Biochemist: The target is a UspA domain-containing protein from Chloroflexota, possibly a single domain of it: MFTRILVPLDGSPLAEQTLPYVRILGAAANTPISLIRIFDPVPPDLAEPAHGLYETQIAASLRDVAVDYLNSIKSGLGETGSDISCEAF

The starting design is a 90-residue minibinder: SNLPPVLAVEDKDGNWFLAYFIGPGSLIPLKFLKHVLRALKAVVSNVEVSRRREGDYVVVRIYDRKSGKTIYYYFRVKGDVLEFLRREVR

Folding the sequences together gives this model.
């Protein structure tokens, strides 16, 4: 029935309330699941002009943390029979 | 609080829908609707997604360029949550 499920997560318990439904939908039809985390831009006070290279490093670190979070969620879903991808933006 | 979760799903015809769990009267935090729409914009290149506030109402428009179909979702604003009223396909 469904061919793709997007699951937006932000690290909050409220967003994670979707996960039991995601397990059910994934198991029912082996539907591909995309775990998505959209994070805020680097705060301006951390993105000083004299630290332009540090802004890029901070953004990369935030993305790595978000991907690690999504991978931990993926592991917690267990066996769904579906392909699960993790993407941070 | 145990507000219904919000997901975005694609059907076999390529149409995108907000949440399998959304029915009339469902409450959705505005914050999570925004997250779903940003995720949809970021991942799906063939849809145009917009959200407009019209007084006490929020209207979400999802237009699929491949099919030419547009889906509208209507919500009533209740503070920082939205009450889903109806879906309309054109």
């Amino acid at each position: 029935m469904f061919t793709r499920i997007l699951v937006p997560l932000d690290g909050s318990p409220l967003a994670e309330q979707t996960l039991p439904y995601v397990r059910i939908l994934g198991a029912a039809a082996n539907t591909p699941i995309s775990l998505i985390r959209i994070f805020d831009p680097v705060p301006p006070d951390l993105a000083e002009p004299a630290h332009g290279l540090y802004e890029t490093q901070i953004a990369a670190s935030l993305r790595d943390v978000a991907v690690d979070y999504l991978n931990s969620i993926k592991s917690g879903l267990g066996e769904t029979g579906s392909d699960i991808s993790c993407e941070a933006f | 609080s145990n507000l219904p979760p919000v997901l975005a799903v694609e059907d076999k015809d390529g149409n995108w829908f907000l949440a399998y769990f959304i029915g009339p009267g469902s409450l959705i935090p505005l914050k999570f609707l925004k997250h779903v729409l940003r995720a949809l914009k970021a991942v799906v290149s063939n849809v145009e997604v917009s959200r407009r506030r019209e007084g006490d109402y929020v209207v979400v428009r999802i237009y699929d360029r491949k099919s030419g179909k547009t889906i509208y979702y209507y919500f009533r604003v209740k503070g920082d949550v939205l009450e889903f009223l109806r879906r309309e396909v054109r």

Where do they meet?

Structural biologist: The binder's first strand pairs with the target strand running from Thr3 to Val7. Its helix lies over target Pro8, Ile36, Ile38 and Phe89, and other binder residues reach the target helix bearing Leu14, Thr18 and Val22. All structures and binding changes here are computed predictions, not observations.

Biochemist: What does Phe32→Tyr do in the binder's helix?

Structural biologist: Phe32 rests on target Leu14 and Ala15. The mutant ranks about level with the start, which remains the running best. Tyrosine keeps both contacts, and its hydroxyl brings no evident benefit.

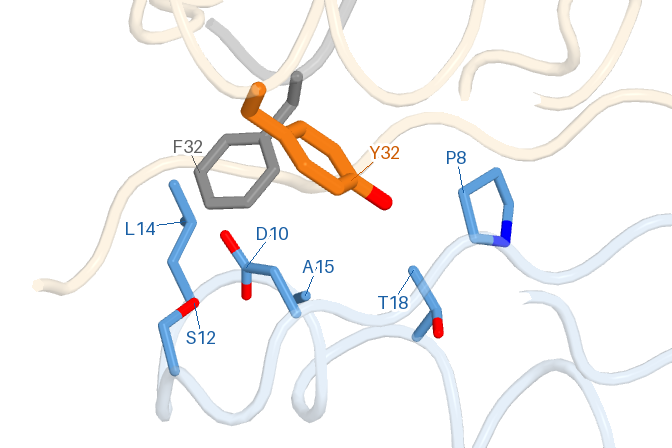
Phe32→Tyr near target Leu14 and Ala15, with the old side chain gray, the new one orange and target residues blue. Throughout, dashed lines are the polar contacts of just the one model drawn; a bond that most other predictions lack is treated as absent in the text.

Biochemist: And Leu7→Ala, in the binder's first strand?

Structural biologist: Leu7 nestles against target Val7, Thr18 and Val22. The prediction hardly moves, so the leucine stays. Alanine only grazes target Ile5, Leu6 and Pro8, and the contacts don't explain why losing that packing costs so little.

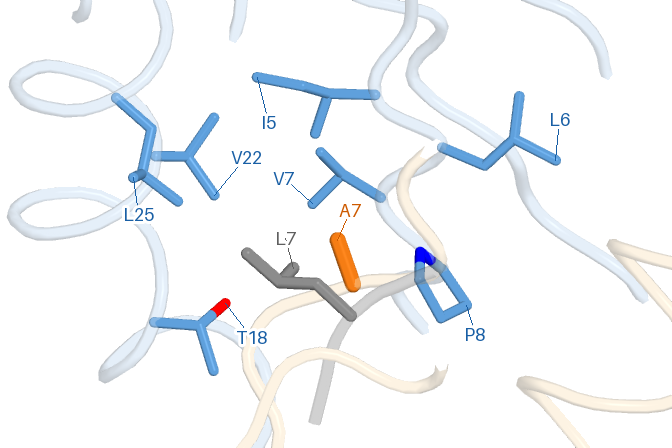
Leu7→Ala beside target Val7, Thr18 and Val22.

Biochemist: How about Phe32→Tyr/His35→Tyr/Ala39→Val, all in the helix?

Structural biologist: Phe32 lies on target Leu14 and Ala15, His35 hydrogen-bonds to target Asp10, and Ala39 touches target Ile36. This mutant comes out far ahead in the prediction and becomes the running best. Tyr35 spreads across target Pro8, Leu9, Asp10 and Ile38, hydrogen-bonding to the backbone of Leu9 and Ile38. Val39 adds target Pro8 and Ile38, while Tyr32 keeps the old contacts. Fuller coverage of this largely hydrophobic patch probably helps. Tyr32 did little alone, but the shares of the other two can't be separated.

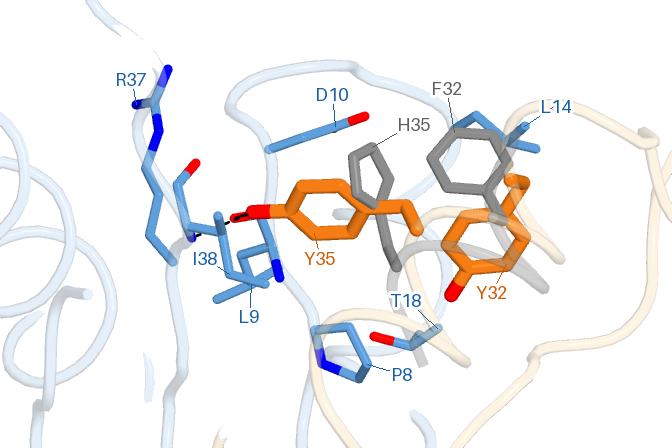
His35→Tyr and Phe32→Tyr near target Pro8, Leu9, Asp10, Leu14 and Ile38.

Biochemist: What happens with Pro5→Arg/Glu10→Lys?

Structural biologist: Pro5, in a binder loop, leans on target Thr18 and Tyr21. Glu10, in the first strand, makes backbone hydrogen bonds with target Thr3 and Arg4, plus a side-chain bond to Thr3. The ranking is essentially unchanged, and neither mutation is kept. Arg5 adds a hydrogen bond to the backbone of target Gln17. Lys10 loses the side-chain bond but preserves the strand pairing, which may be why the charge reversal is tolerated.

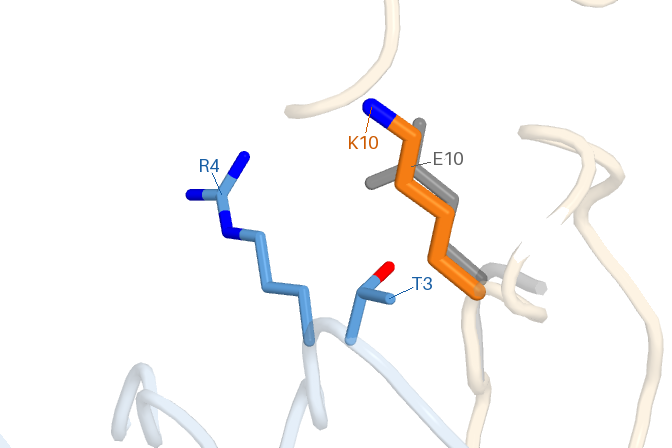
Glu10→Lys next to target Thr3 and Arg4.

Biochemist: And Asp11→Lys/Ala42→Tyr?

Structural biologist: Asp11, in the first strand, has a backbone hydrogen bond to target Thr3, and Ala42, in the helix, just brushes target Ile38 and Phe89. The prediction shows a tie, so the running best stands. Lys11 trades that bond for contact with target Phe2, and Tyr42 settles on Ile38 and Phe89. The changes may offset each other, or both may matter little.

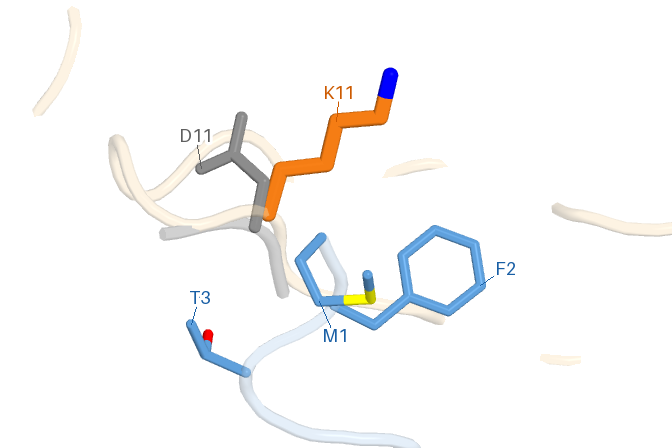
Asp11→Lys beside target Met1, Phe2 and Thr3.

Biochemist: What about Ala8→Ile?

Structural biologist: Ala8, in the first strand, pairs its backbone with target Leu6 and touches that side chain. The mutant ranks higher and is the new running best. Isoleucine keeps those contacts and also reaches target Pro8. Its branched, nonpolar side chain suits a strand and probably fills space that alanine leaves open.

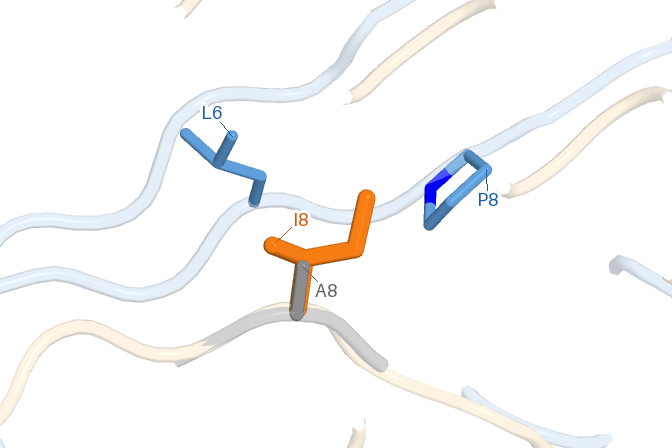
Ala8→Ile with target Leu6 and Pro8.

Biochemist: How does Leu3→Phe/Tyr32→Phe fare?

Structural biologist: The binder's loop residue Leu3 touches target Leu14, and Tyr32 covers Leu14 and Ala15. The mutant ranks about the same and isn't adopted. Both phenylalanines keep those contacts, again suggesting that the hydroxyl at 32 is dispensable. Binder Arg38 also loses a salt bridge to target Asp40, at no clear net cost.

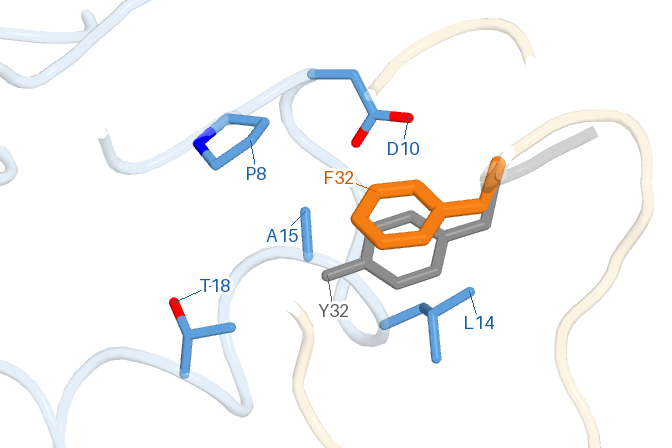
Tyr32→Phe near target Leu14, Ala15 and Thr18.

Biochemist: And Leu7→Phe/Val36→Phe/Val39→Ile?

Structural biologist: Leu7 sits among target Ile5, Val7, Thr18 and Val22. In the helix, Val36 meets target Pro8, and Val39 meets Pro8, Ile36 and Ile38. The mutant falls far behind in the prediction and is dropped. No reliable bound arrangement emerges, so there are no new contacts to read. Enlarging three interface side chains may overcrowd the site, but none can be singled out.

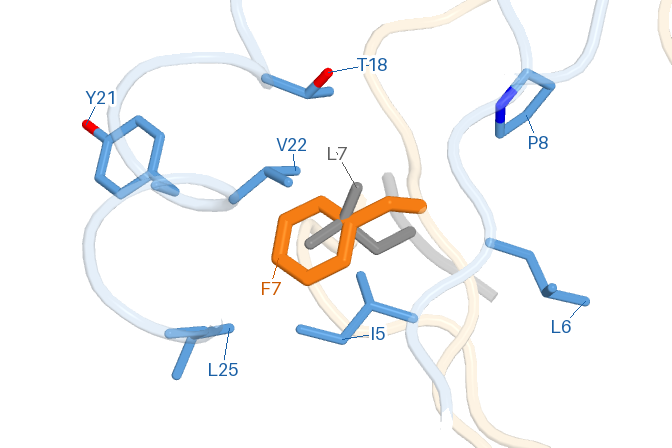
Leu7→Phe with target Ile5, Thr18 and Val22.

Biochemist: What comes of Val9→Arg/Glu10→Ile in the first strand?

Structural biologist: Val9 touches target Phe2, and Glu10 bonds with target Thr3 and Arg4. This pair ranks lower, so it is set aside. Arg9 still touches Phe2. Ile10 keeps the backbone pairing and lies against target Arg4 and Leu6, but lacks the side-chain bond to Thr3. Binder Leu7 loses target Val22, and binder Ile8 loses target Pro8, so the strand may sit less snugly. Either mutation could be responsible.

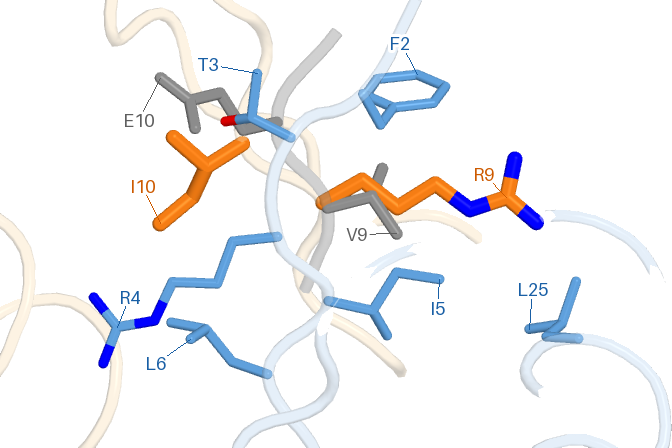
Val9→Arg/Glu10→Ile along target Phe2, Thr3, Arg4 and Leu6.

Biochemist: And Val43→Glu, in the helix?

Structural biologist: Val43 is tucked against target Leu6, Ile36 and Phe89. The mutant ranks far lower, and the valine stays. The prediction finds no dependable way to dock it, probably because a carboxylate among these hydrophobic residues would give up water with little in return.

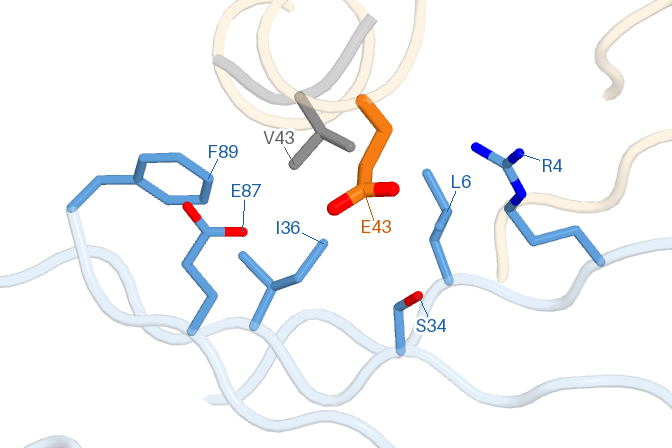
Val43→Glu near target Leu6, Ile36 and Phe89.

Biochemist: What does Ile8→Trp/Tyr35→Leu/Arg38→Lys do?

Structural biologist: Ile8 contacts target Leu6 and Pro8, and Tyr35 spans target Pro8, Leu9, Asp10 and Ile38. Arg38, also in the helix, rests on target Ile38 and forms a salt bridge with target Asp40. The trio comes out far behind in the prediction and is discarded. Trp8 loses Pro8, while Leu35 and Lys38 retain only Ile38. Binder Leu3 also moves from target Leu14 toward Pro8, Leu9 and Asp10. Tryptophan may be too large here, though it isn't tested alone.

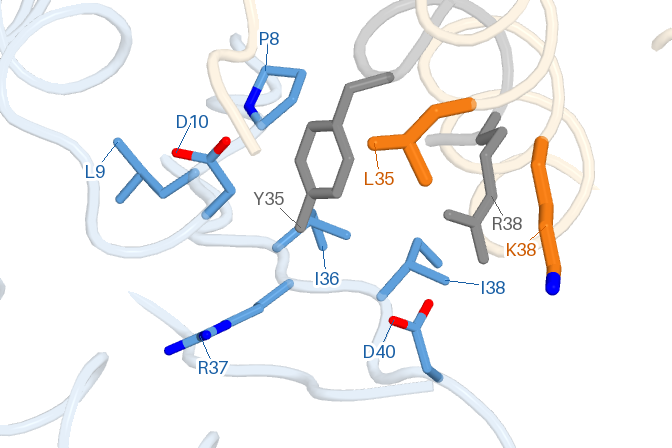
Tyr35→Leu/Arg38→Lys near target Pro8, Asp10, Ile38 and Asp40.

Biochemist: How about Glu10→Tyr?

Structural biologist: Glu10 has its backbone bonds to target Thr3 and Arg4 and its side-chain bond to Thr3. The mutant ranks far lower, leaving the running best in place. Tyr10 keeps the backbone pairing and presses on target Arg4 and Leu6, but the binder shifts, with its Leu3 leaving target Leu14 and its Pro5 leaving target Thr18 and Tyr21. The lysine mutant also lacked the side-chain bond and held level, so the ring's bulk is the likelier cause.

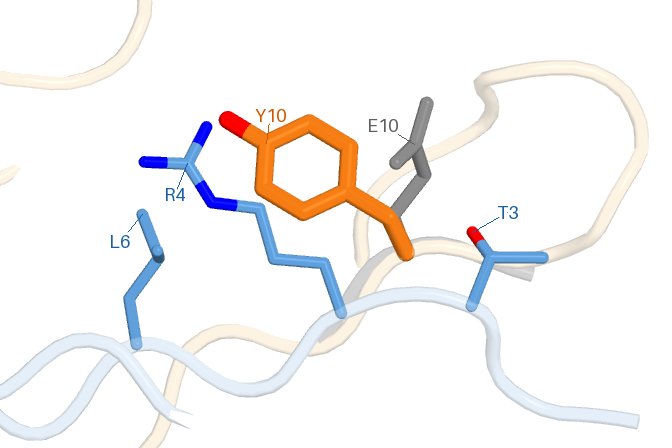
Glu10→Tyr beside target Thr3, Arg4 and Leu6.

Biochemist: And Pro4→Arg/Phe17→Glu?

Structural biologist: Pro4, in a binder loop, has no lasting target contact, and Phe17, in the second strand, touches target Phe2. The mutant comes out ahead in the prediction and takes over as the running best. Arg4 only skims target Leu14, and Glu17 has no steady partner. Binder Pro5 gains target Leu14 and loses Tyr21, while binder Leu3 loses Leu14. These contacts don't explain the gain.

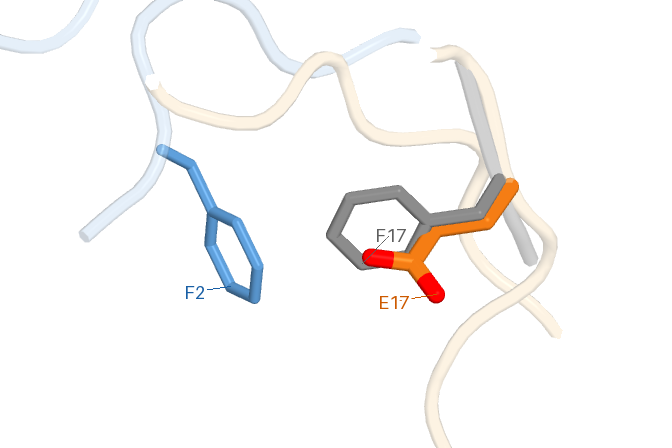
Phe17→Glu near target Phe2.

Biochemist: What about Pro5→Leu/Val36→Tyr/Arg38→Phe?

Structural biologist: Pro5 lies on target Leu14, Gln17 and Thr18, Val36 on target Pro8, and Arg38 on target Ile38, with its bridge to Asp40. The mutant lands far behind in the prediction and isn't kept. Leu5 loses Leu14, as does binder Pro29. Tyr36 still touches Pro8, and Phe38 keeps Ile38 without the bridge. Both mutants with a ring at 36 rank far lower, hinting at crowding, but both carry other mutations.

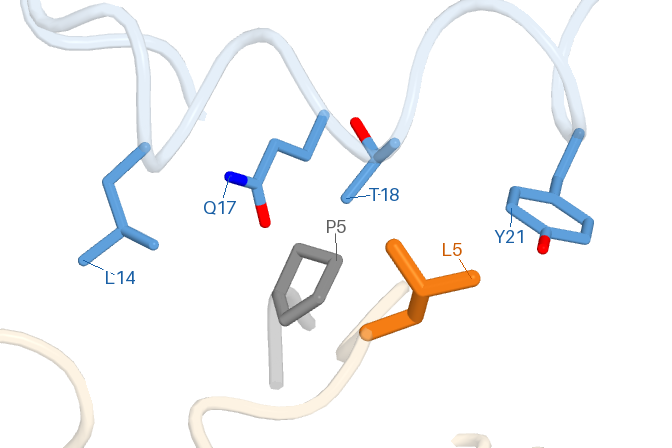
Pro5→Leu against target Leu14, Gln17 and Thr18.

Biochemist: How does Tyr35→Gln turn out?

Structural biologist: Tyr35 covers target Pro8, Leu9, Asp10 and Ile38 and hydrogen-bonds to the target backbone. The two designs rank about evenly, so the tyrosine stays. Yet Gln35 makes only glancing contact with target Ile38 and Asp40. The ring's contacts thus seem dispensable here, which points toward Val39 for the earlier large gain without proving it.

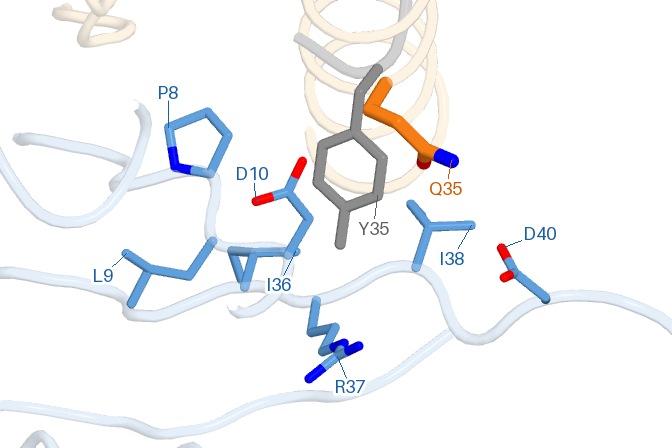
Tyr35→Gln near target Pro8, Asp10, Ile38 and Asp40.

Biochemist: And Glu10→Asp/Ala42→Leu?

Structural biologist: Glu10 bonds with target Thr3 and Arg4, and Ala42 touches target Phe89. The prediction shows no real difference, and the running best holds. Asp10 keeps the backbone pairing without the side-chain bond to Thr3, and Leu42 adds target Ile38. As with tyrosine at 42, extra contact brings no net gain.

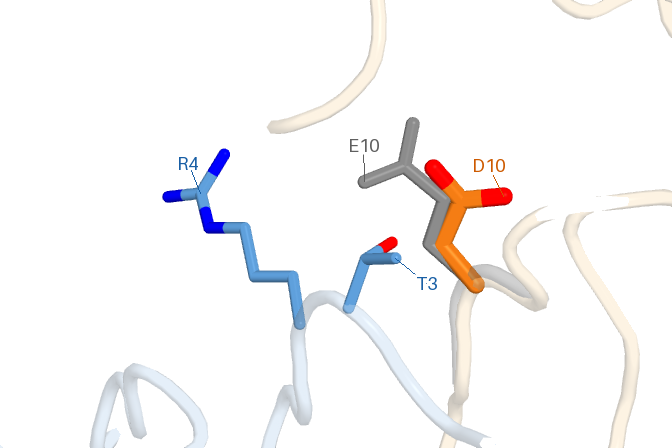
Glu10→Asp next to target Thr3 and Arg4.

Biochemist: Which design is best overall?

Structural biologist: The one carrying Pro4→Arg/Ala8→Ile/Phe17→Glu/Phe32→Tyr/His35→Tyr/Ala39→Val. It ranks far higher than the start, and its interface is predicted with confidence: SNLRPVLIVEDKDGNWELAYFIGPGSLIPLKYLKYVLRVLKAVVSNVEVSRRREGDYVVVRIYDRKSGKTIYYYFRVKGDVLEFLRREVR

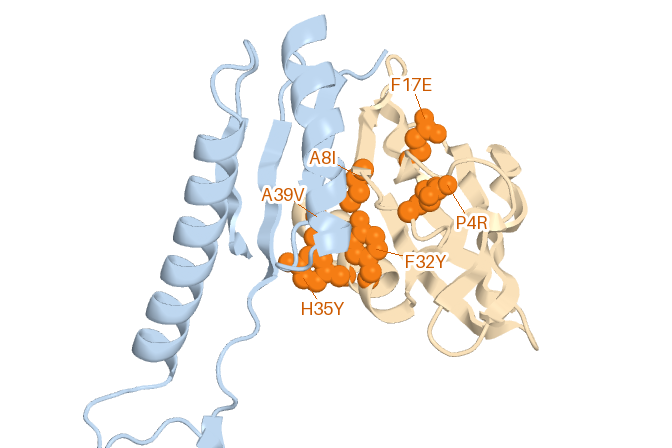
The whole final complex, with the target pale blue, the binder pale orange and side chains that differ from the start as orange spheres.

Biochemist: So what does this target want from a binder?

Structural biologist: The predictions favor a strand paired through binder positions 8 and 10 with target Leu6, Thr3 and Arg4, alongside a helix with compact hydrophobic side chains. They favor isoleucine at 8 to reach target Pro8, valine at 43 against target Leu6, Ile36 and Phe89, and probably valine at 39 over target Pro8, Ile36 and Ile38. Position 10 does best with glutamate, aspartate or lysine. Position 32 takes phenylalanine or tyrosine, 35 and 42 have some latitude, and Arg4 with Glu17 helps for unclear reasons.

They argue against glutamate at 43 and tyrosine at 10. Large rings at 7, 8 and 36 and arginine at 9 are also suspect, though these appear only alongside other mutations.